Designing an antibody against tail protein X

A histidine, flanked by another histidine and a pair of tyrosines, sits on a helix where both chains of an antibody Fv meet their target, tail protein X from Gammaproteobacteria. Nothing here is measured experimentally: the structures and the effects on binding are all computed predictions.

Target sequence: MSAVKYRTSDGDTLDLICHHYYGGTSGYVEQVLEANPGLENTAVFEAGVLVLLPELNAPDASEDESSLWD

Starting antibody: VH: EVQLVESGGGVVQPGGSLRLSCAASGFDIGKHGMSWIRQAPGKGLEWVSGIFPPGGNIYYRDSVKGRFTISRDNSRKTLYLQMNSLRAEDTAVYYCARFGPPLEDQEIFGYWGQGTTVTVSS VL: DIVMTQTPLSLPVTPGEPASISCRSNQDLLFGGSVNVLEWYLQKPGQSPRLLIYKASNRISGVPDRFSGSGAGTDFTLRISRVEAEDVGVYYCMQTVQNPYTFGQGTKVDIK

Predicted complex (target, then binder):
């Protein structure tokens, strides 16, 4: 697994982090939540929270493509 | 240390092609967003294209879509820009840049190479 | 595309005095209702650009505290509290709210 770690800055949200790192949010936010138990309770991060960003396959098909969740 | 070195620029006629390379060292380009930004002589900065870490999310500015292709070879630590059907307005210095959020253990934010010059003229 | 408009385009300054650069966008730069996603870059003469400020107001480590960013929504400002000779160059704002990312036209700061 070629995951990286991101240390948040004040005002980060998980969708913003995914937008900047993966280039999209759909299909990524849920997988990042799975990789980071406990983060689902944080709407807006304070600085200094460690977020694991797993290596994820890009969603290159429609929303009904089941391989997005591997 | 992080280093980005662009190459492959030159002088071409309209309609011609060039392939730019950006050799990266000191980091894994497969784990970072990478982009090409250009600057026409005496003009401002213009973002051209970007490729994100999953490898499948790629974006282009409208004026280059269908003519330019961004790609990378992670084993060679090299980012590419294939430029086809070149036009006079593509004349610029082309910068390779690492973009995206600052990751833990990475001190360099928004690091850019020195640029390579592309001139499209008759 | 989001259009970024900087004013002034040219800013002659006296060393030791303050300088301010305005950046306006034609769309709100607030991502998801929470974060203003606006960056400031400096391109010194003969050099590649470097990042100074991200998320409108966050200074990159190593950037002097005389640089500050402020603003929200569609109106943003970069302020240099006391301009020094090494601050000469062209300043750009950039949005990363949506692809394609876009820059302002640049503001050339130069010594009178």

Numbering runs sequentially along each chain, without a standard antibody scheme, making that histidine target His20.

1. Q: Light-chain Asn58 has no steady target contact, while Thr96 in CDR-L3 hydrogen-bonds to target His19 and His20. What do Asn58Lys and Thr96Leu do? A: Computed binding goes down. Light-chain Lys58 gains a salt bridge to target Asp10, but Leu96 keeps only the backbone bond to target His19. Losing the threonine hydroxyl and the bonds to target His20 may outweigh the new charge pair.

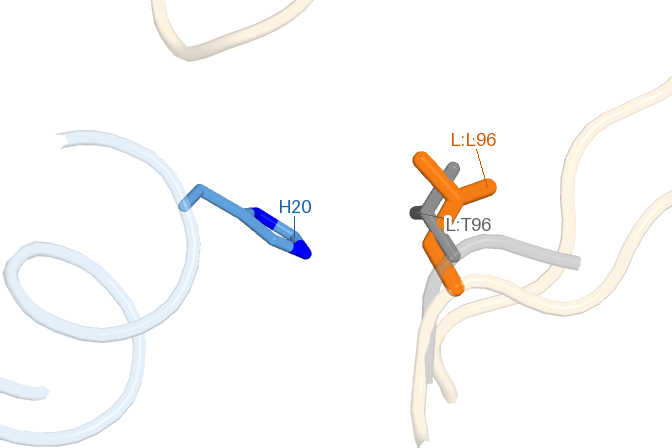
Light-chain Thr96Leu beside target His20, with the old side chain gray, the new one orange and the target blue. These views use one predicted model apiece and draw its polar contacts as dashes; the discussion ignores those that don't recur across predictions.

2. Q: Heavy-chain Leu103 in CDR-H3 rests against target Val4, Tyr6 and Tyr21, and light-chain Ser34 in CDR-L1 grazes target Thr13. How do Leu103Ala and Ser34Asn fare? A: Computed binding holds about level, and the starting antibody remains the best design so far. The alanine only brushes target Val4 and Lys5, while the asparagine settles against Thr13. Either both changes matter little or they offset each other.

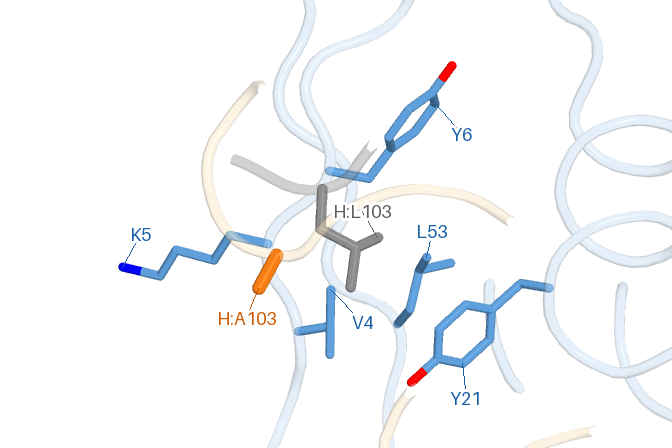
Heavy-chain Leu103Ala with target Val4, Lys5, Tyr6 and Tyr21.

3. Q: Heavy-chain Glu104 pairs backbones with target Lys5. Light-chain Phe31 covers target Asp15, Leu16 and His19, and light-chain framework Tyr54 skims target Ser9. What if Glu104Ile, Phe31Arg and Tyr54Ser accompany heavy-chain Leu103Ala? A: Computed binding goes down. The antibody cannot be placed reliably, so contacts offer no explanation. Since the alanine is tolerated in candidate 2, suspicion falls on the other substitutions.

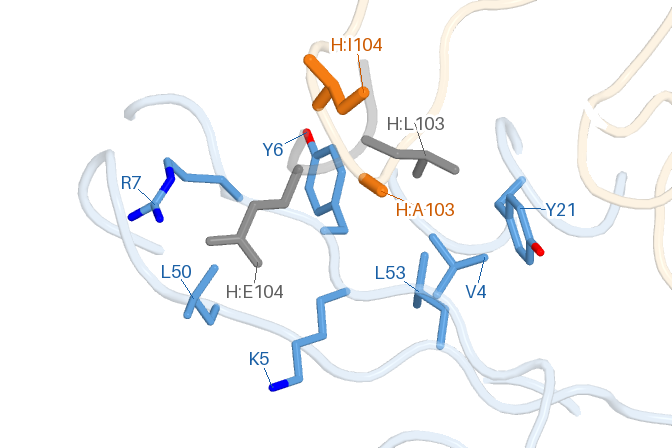
Heavy-chain Leu103Ala and Glu104Ile with target Val4, Lys5, Tyr6, Arg7 and Tyr21.

4. Q: Heavy-chain Pro54 contacts target Tyr22 and Leu56, and heavy-chain Pro101 nestles among target Tyr6, His20 and Tyr21. Light-chain Ser34 grazes target Thr13, and the light-chain Val97 backbone bonds to target His19. What follows from Pro54Ala, Pro101Lys, Ser34Thr and Val97Leu? A: Computed binding goes down, with no dependable arrangement of the complex. Putting a charged lysine among aromatic rings is one possible cause.

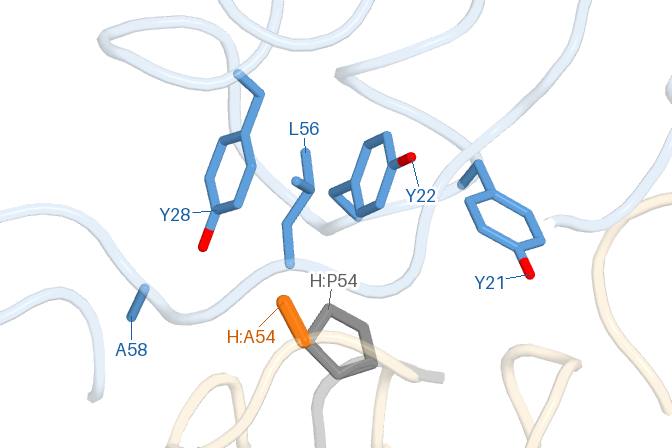
Heavy-chain Pro54Ala with target Tyr21, Tyr22, Tyr28 and Leu56.

5. Q: Heavy-chain Lys31 in CDR-H1 touches target Val4 and bonds through its backbone to target Tyr21. Heavy-chain Phe52 in CDR-H2 lies against target His20, Tyr22 and Gly23. What do Lys31Asn and Phe52Tyr do? A: Computed binding goes up, making this the best design so far. The asparagine still touches target Val4 and adds a hydrogen bond to Ser2, while the tyrosine preserves the ring's contacts. The short amide may suit the target's N-terminus, though neither substitution is tested alone.

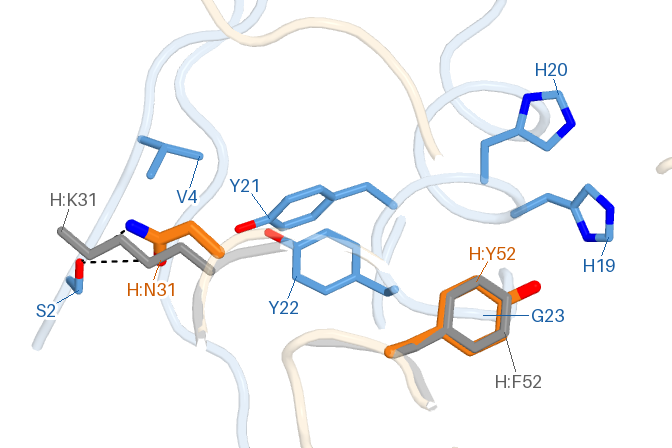
Heavy-chain Phe52Tyr and Lys31Asn with target Ser2, Val4, His20, Tyr22 and Gly23.

6. Q: Heavy-chain Pro54 now leans on the target's Tyr22, Tyr28 and Asn57, while heavy-chain Gly110 has no lasting target contact. What comes of Pro54Gly and Gly110Val? A: Both are carried forward, as computed binding goes up. The new glycine merely skims target Met1 and Leu56, and the valine stays off the target. Elsewhere, heavy-chain Asn31 reaches target Met1, heavy-chain Asn57 meets target Gly23, and light-chain Ser34 bonds to the target Gly11 backbone. A more flexible CDR-H2 may let the antibody settle differently.

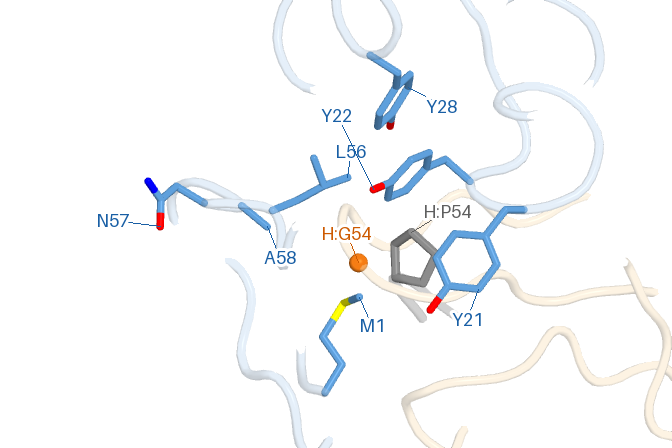
Heavy-chain Pro54Gly with target Met1, Tyr22, Tyr28, Leu56 and Asn57.

7. Q: Heavy-chain Leu103 touches target Val4 and Tyr21, and light-chain Thr96 bonds to target His19 and His20. How do Leu103Tyr and Thr96Glu compare? A: Computed binding goes down sharply. The tyrosine keeps the leucine's partners, but the glutamate loses the bonds to target His20, and heavy-chain Asn31 lets go of target Met1 and Ser2. Together with candidate 1, this suggests that a small hydroxyl side chain suits the histidine better than a larger one, greasy or charged.

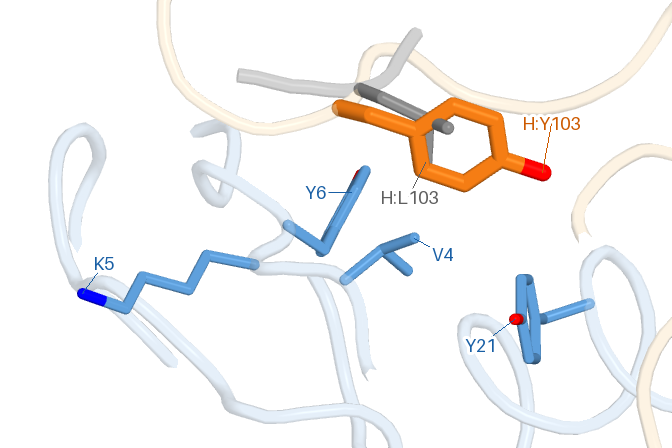
Heavy-chain Leu103Tyr with target Val4, Lys5, Tyr6 and Tyr21.

8. Q: Neither antibody chain's Gly33 steadily touches the target, while heavy-chain Phe99 grazes target His20 and light-chain Gln98 grazes target His19. What about heavy-chain Gly33Pro and Phe99Arg with light-chain Gly33Asn and Gln98Ser? A: Computed binding goes up, and this becomes the best design so far. The proline sits against target Tyr21, the serine still grazes His19, and the arginine and asparagine make no stable contact. Proline's ring plausibly complements the aromatic ring, but its share of the gain is unknown.

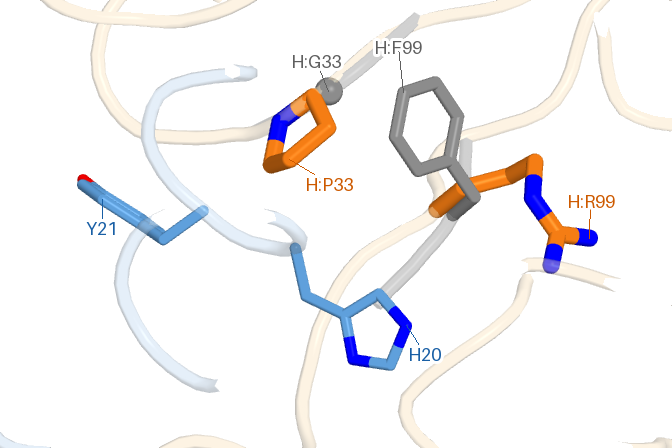
Heavy-chain Gly33Pro and Phe99Arg with target His20 and Tyr21.

9. Q: Heavy-chain Gly100 lightly touches target His20, as light-chain Asn99 does target His19. What happens with Gly100Ile and Asn99Lys? A: Computed binding goes down. The isoleucine reaches target Tyr6 and the lysine bonds to the target Gly23 backbone. However, heavy-chain Pro101 leaves target His20, and heavy-chain Glu104 loses its backbone bond to target Lys5. Added bulk may displace CDR-H3.

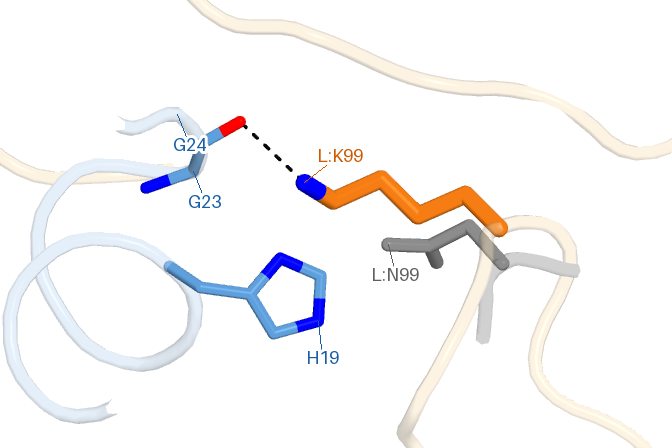
Light-chain Asn99Lys with target His19, Gly23 and Gly24.

10. Q: Heavy-chain Asn57 hydrogen-bonds to target Tyr28 and the Tyr22 backbone and touches Gly23, while heavy-chain Ile108 has no steady target partner. What do Asn57Lys and Ile108Pro bring? A: With this pair, computed binding goes down. The lysine lies along target Gly23 and Tyr28 without the hydrogen bonds, suggesting that the amide's geometry matters. The proline stays off the target but could alter CDR-H3.

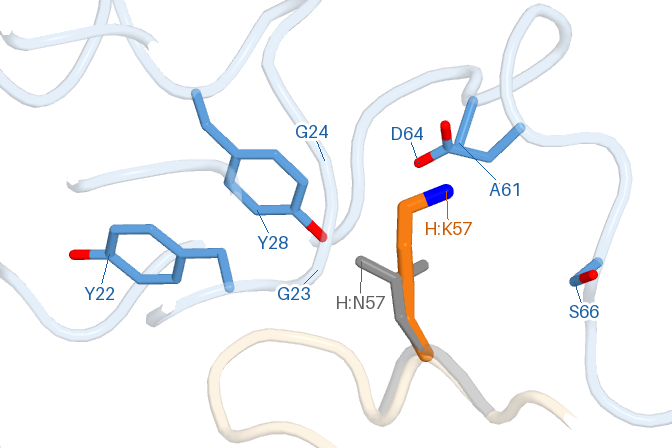
Heavy-chain Asn57Lys with target Tyr22, Gly23 and Tyr28, the old binder overlaid on the new pose.

11. Q: Heavy-chain Asn31 engages target Met1, Ser2, Val4 and Tyr21; heavy-chain Gly54 skims target Met1, Tyr22 and Leu56; and heavy-chain Leu103 meets target Val4 and Tyr21. Light-chain Tyr101 brushes target His19 and His20. How do Asn31Gly, Gly54Asn, Leu103Arg and Tyr101Lys fare? A: Computed binding goes down steeply. No trustworthy pose emerges, so blaming the lost amide at heavy-chain 31 or the added positive charges is conjecture.

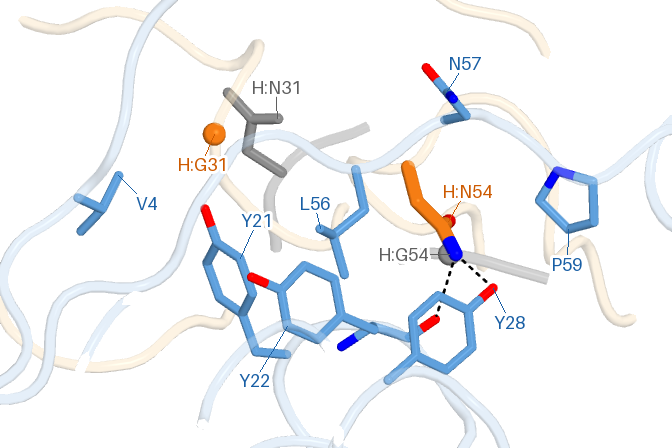
Heavy-chain Asn31Gly and Gly54Asn with target Val4, Tyr21, Tyr22 and Leu56.

12. Q: Light-chain Ser34 bonds to the target Gly11 backbone, and light-chain Val37 just reaches target Leu16 and His20. What results from Ser34His and Val37His? A: Computed binding goes down a long way. Both new histidines touch target Leu16, and light-chain His34 also contacts target Asp12 and bonds to Thr13. The bond to target Gly11 disappears, as does that between light-chain Lys55 and target Ser9. The larger rings may crowd this edge of the interface.

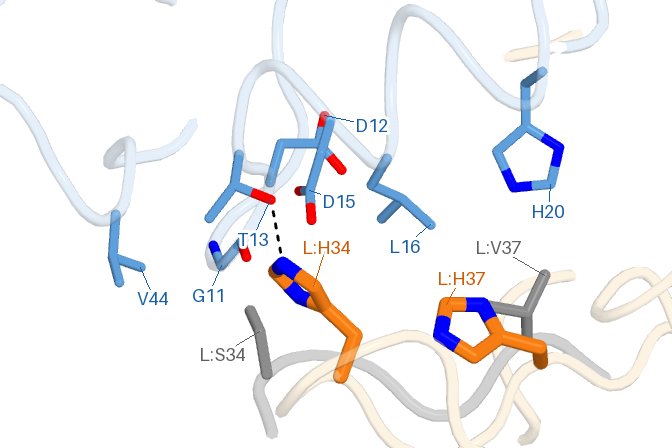
Light-chain Ser34His and Val37His with target Gly11, Asp12, Thr13 and Leu16.

13. Q: Heavy-chain Gly100 grazes target His20, and light-chain Tyr101 grazes target His19 and His20. What is the effect of Gly100Ile with Tyr101Ile? A: Computed binding goes down markedly. Neither isoleucine holds a target contact. Heavy-chain Pro102 gains a backbone bond to target Arg7, but heavy-chain Pro101 leaves target His20, as in candidate 9. The recurrence suggests that glycine lets the loop fit, although both candidates carry another substitution.

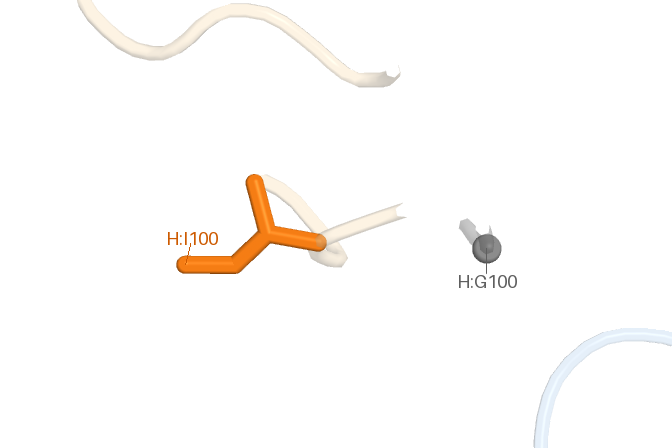
Heavy-chain Gly100Ile, the old binder overlaid on the new pose, with no target residue near enough to draw.

14. Q: Heavy-chain Asn57 bonds to target Tyr22 and Tyr28, and heavy-chain Tyr59 to the target Gly23 backbone. Light-chain Ser34 bonds to target Gly11, and light-chain Ser98 skims target His19. What do Asn57Gly, Tyr59Glu, Ser34Ala and Ser98Phe do? A: Computed binding goes down greatly. The alanine brushes target Thr13 and Val44, and the other new residues find no steady partner. Stripping hydrogen bonds from both chains is the likely cost.

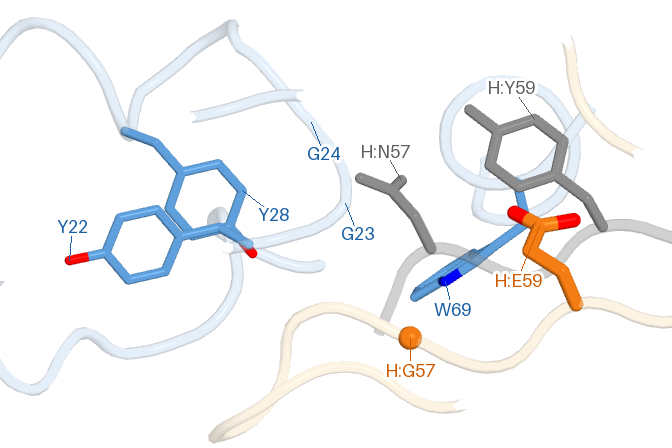
Heavy-chain Asn57Gly and Tyr59Glu with target Tyr22, Gly23 and Tyr28.

15. Q: On the heavy chain, Gly54 skims target Met1, Tyr22 and Leu56; Gly55 skims target Tyr28 and Leu56; Asn57 bonds to target Tyr22 and Tyr28; and Leu103 touches target Val4 and Tyr21. What follows from Gly54Arg, Gly55Arg, Asn57Phe and Leu103Pro? A: By a wide margin, computed binding goes down. Of the arginines, only heavy-chain Arg54 finds a partner, target Glu55. The phenylalanine touches target Gly23 and Tyr28 without hydrogen bonds, and the proline grazes target Val4 and Lys5. Heavy-chain Asn31 loses target Ser2 and heavy-chain Tyr52 loses target His20, perhaps because a bulkier CDR-H2 shifts the interface.

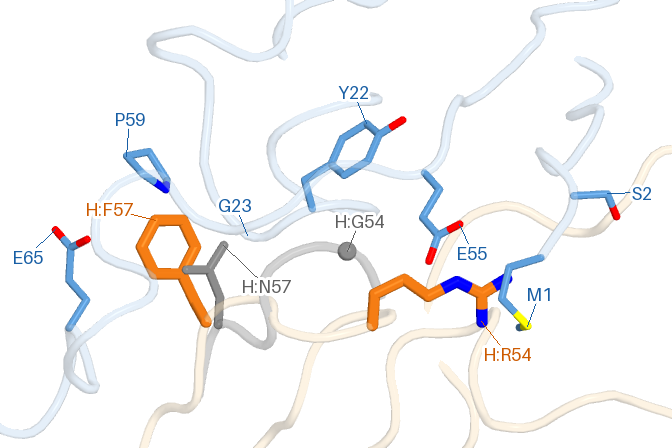
Heavy-chain Asn57Phe and Gly54Arg with target Met1, Tyr22, Gly23 and Glu55, the old binder overlaid on the new pose.

The best design overall is candidate 8, which also carries the substitutions of candidates 5 and 6. Its computed binding is far above the starting antibody's, and its interface is predicted with moderate confidence.

Final antibody: VH: EVQLVESGGGVVQPGGSLRLSCAASGFDIGNHPMSWIRQAPGKGLEWVSGIYPGGGNIYYRDSVKGRFTISRDNSRKTLYLQMNSLRAEDTAVYYCARRGPPLEDQEIFVYWGQGTTVTVSS VL: DIVMTQTPLSLPVTPGEPASISCRSNQDLLFGNSVNVLEWYLQKPGQSPRLLIYKASNRISGVPDRFSGSGAGTDFTLRISRVEAEDVGVYYCMQTVSNPYTFGQGTKVDIK

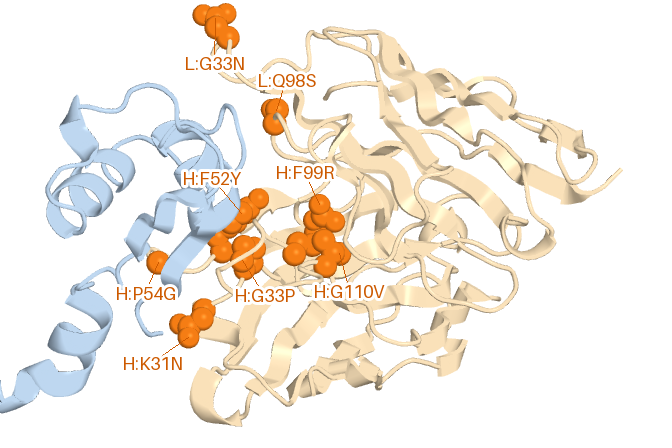
The whole final complex, with the target pale blue, the binder pale orange and side chains that differ from the start as orange spheres.

The predictions favor a binder that surrounds the target's His19 to Gly23 stretch with rings and well-placed hydrogen bonds. Heavy-chain Pro33, Tyr52, Pro53 and Pro101 supply the rings. Light-chain Thr96 offers a small hydroxyl to target His20, while the amide of heavy-chain Asn57 and the hydroxyl of heavy-chain Tyr59 meet the target backbone at the helix's end.

Around this core, the favored design has heavy-chain Asn31 at the target's N-terminus and light-chain Phe31 over target Leu16. Charges pair heavy-chain Glu104 with target Arg7 and light-chain Lys55 with target Asp12. Small residues appear preferable at heavy-chain 54 and 100, whereas heavy-chain 103 seems to tolerate trimming to alanine.

The predictions argue against replacing light-chain Thr96 or heavy-chain Asn57, putting large rings at light-chain 34 and 37 together, or trading established hydrogen bonds for new contacts. Because every candidate combines substitutions, each single-position preference remains an inference.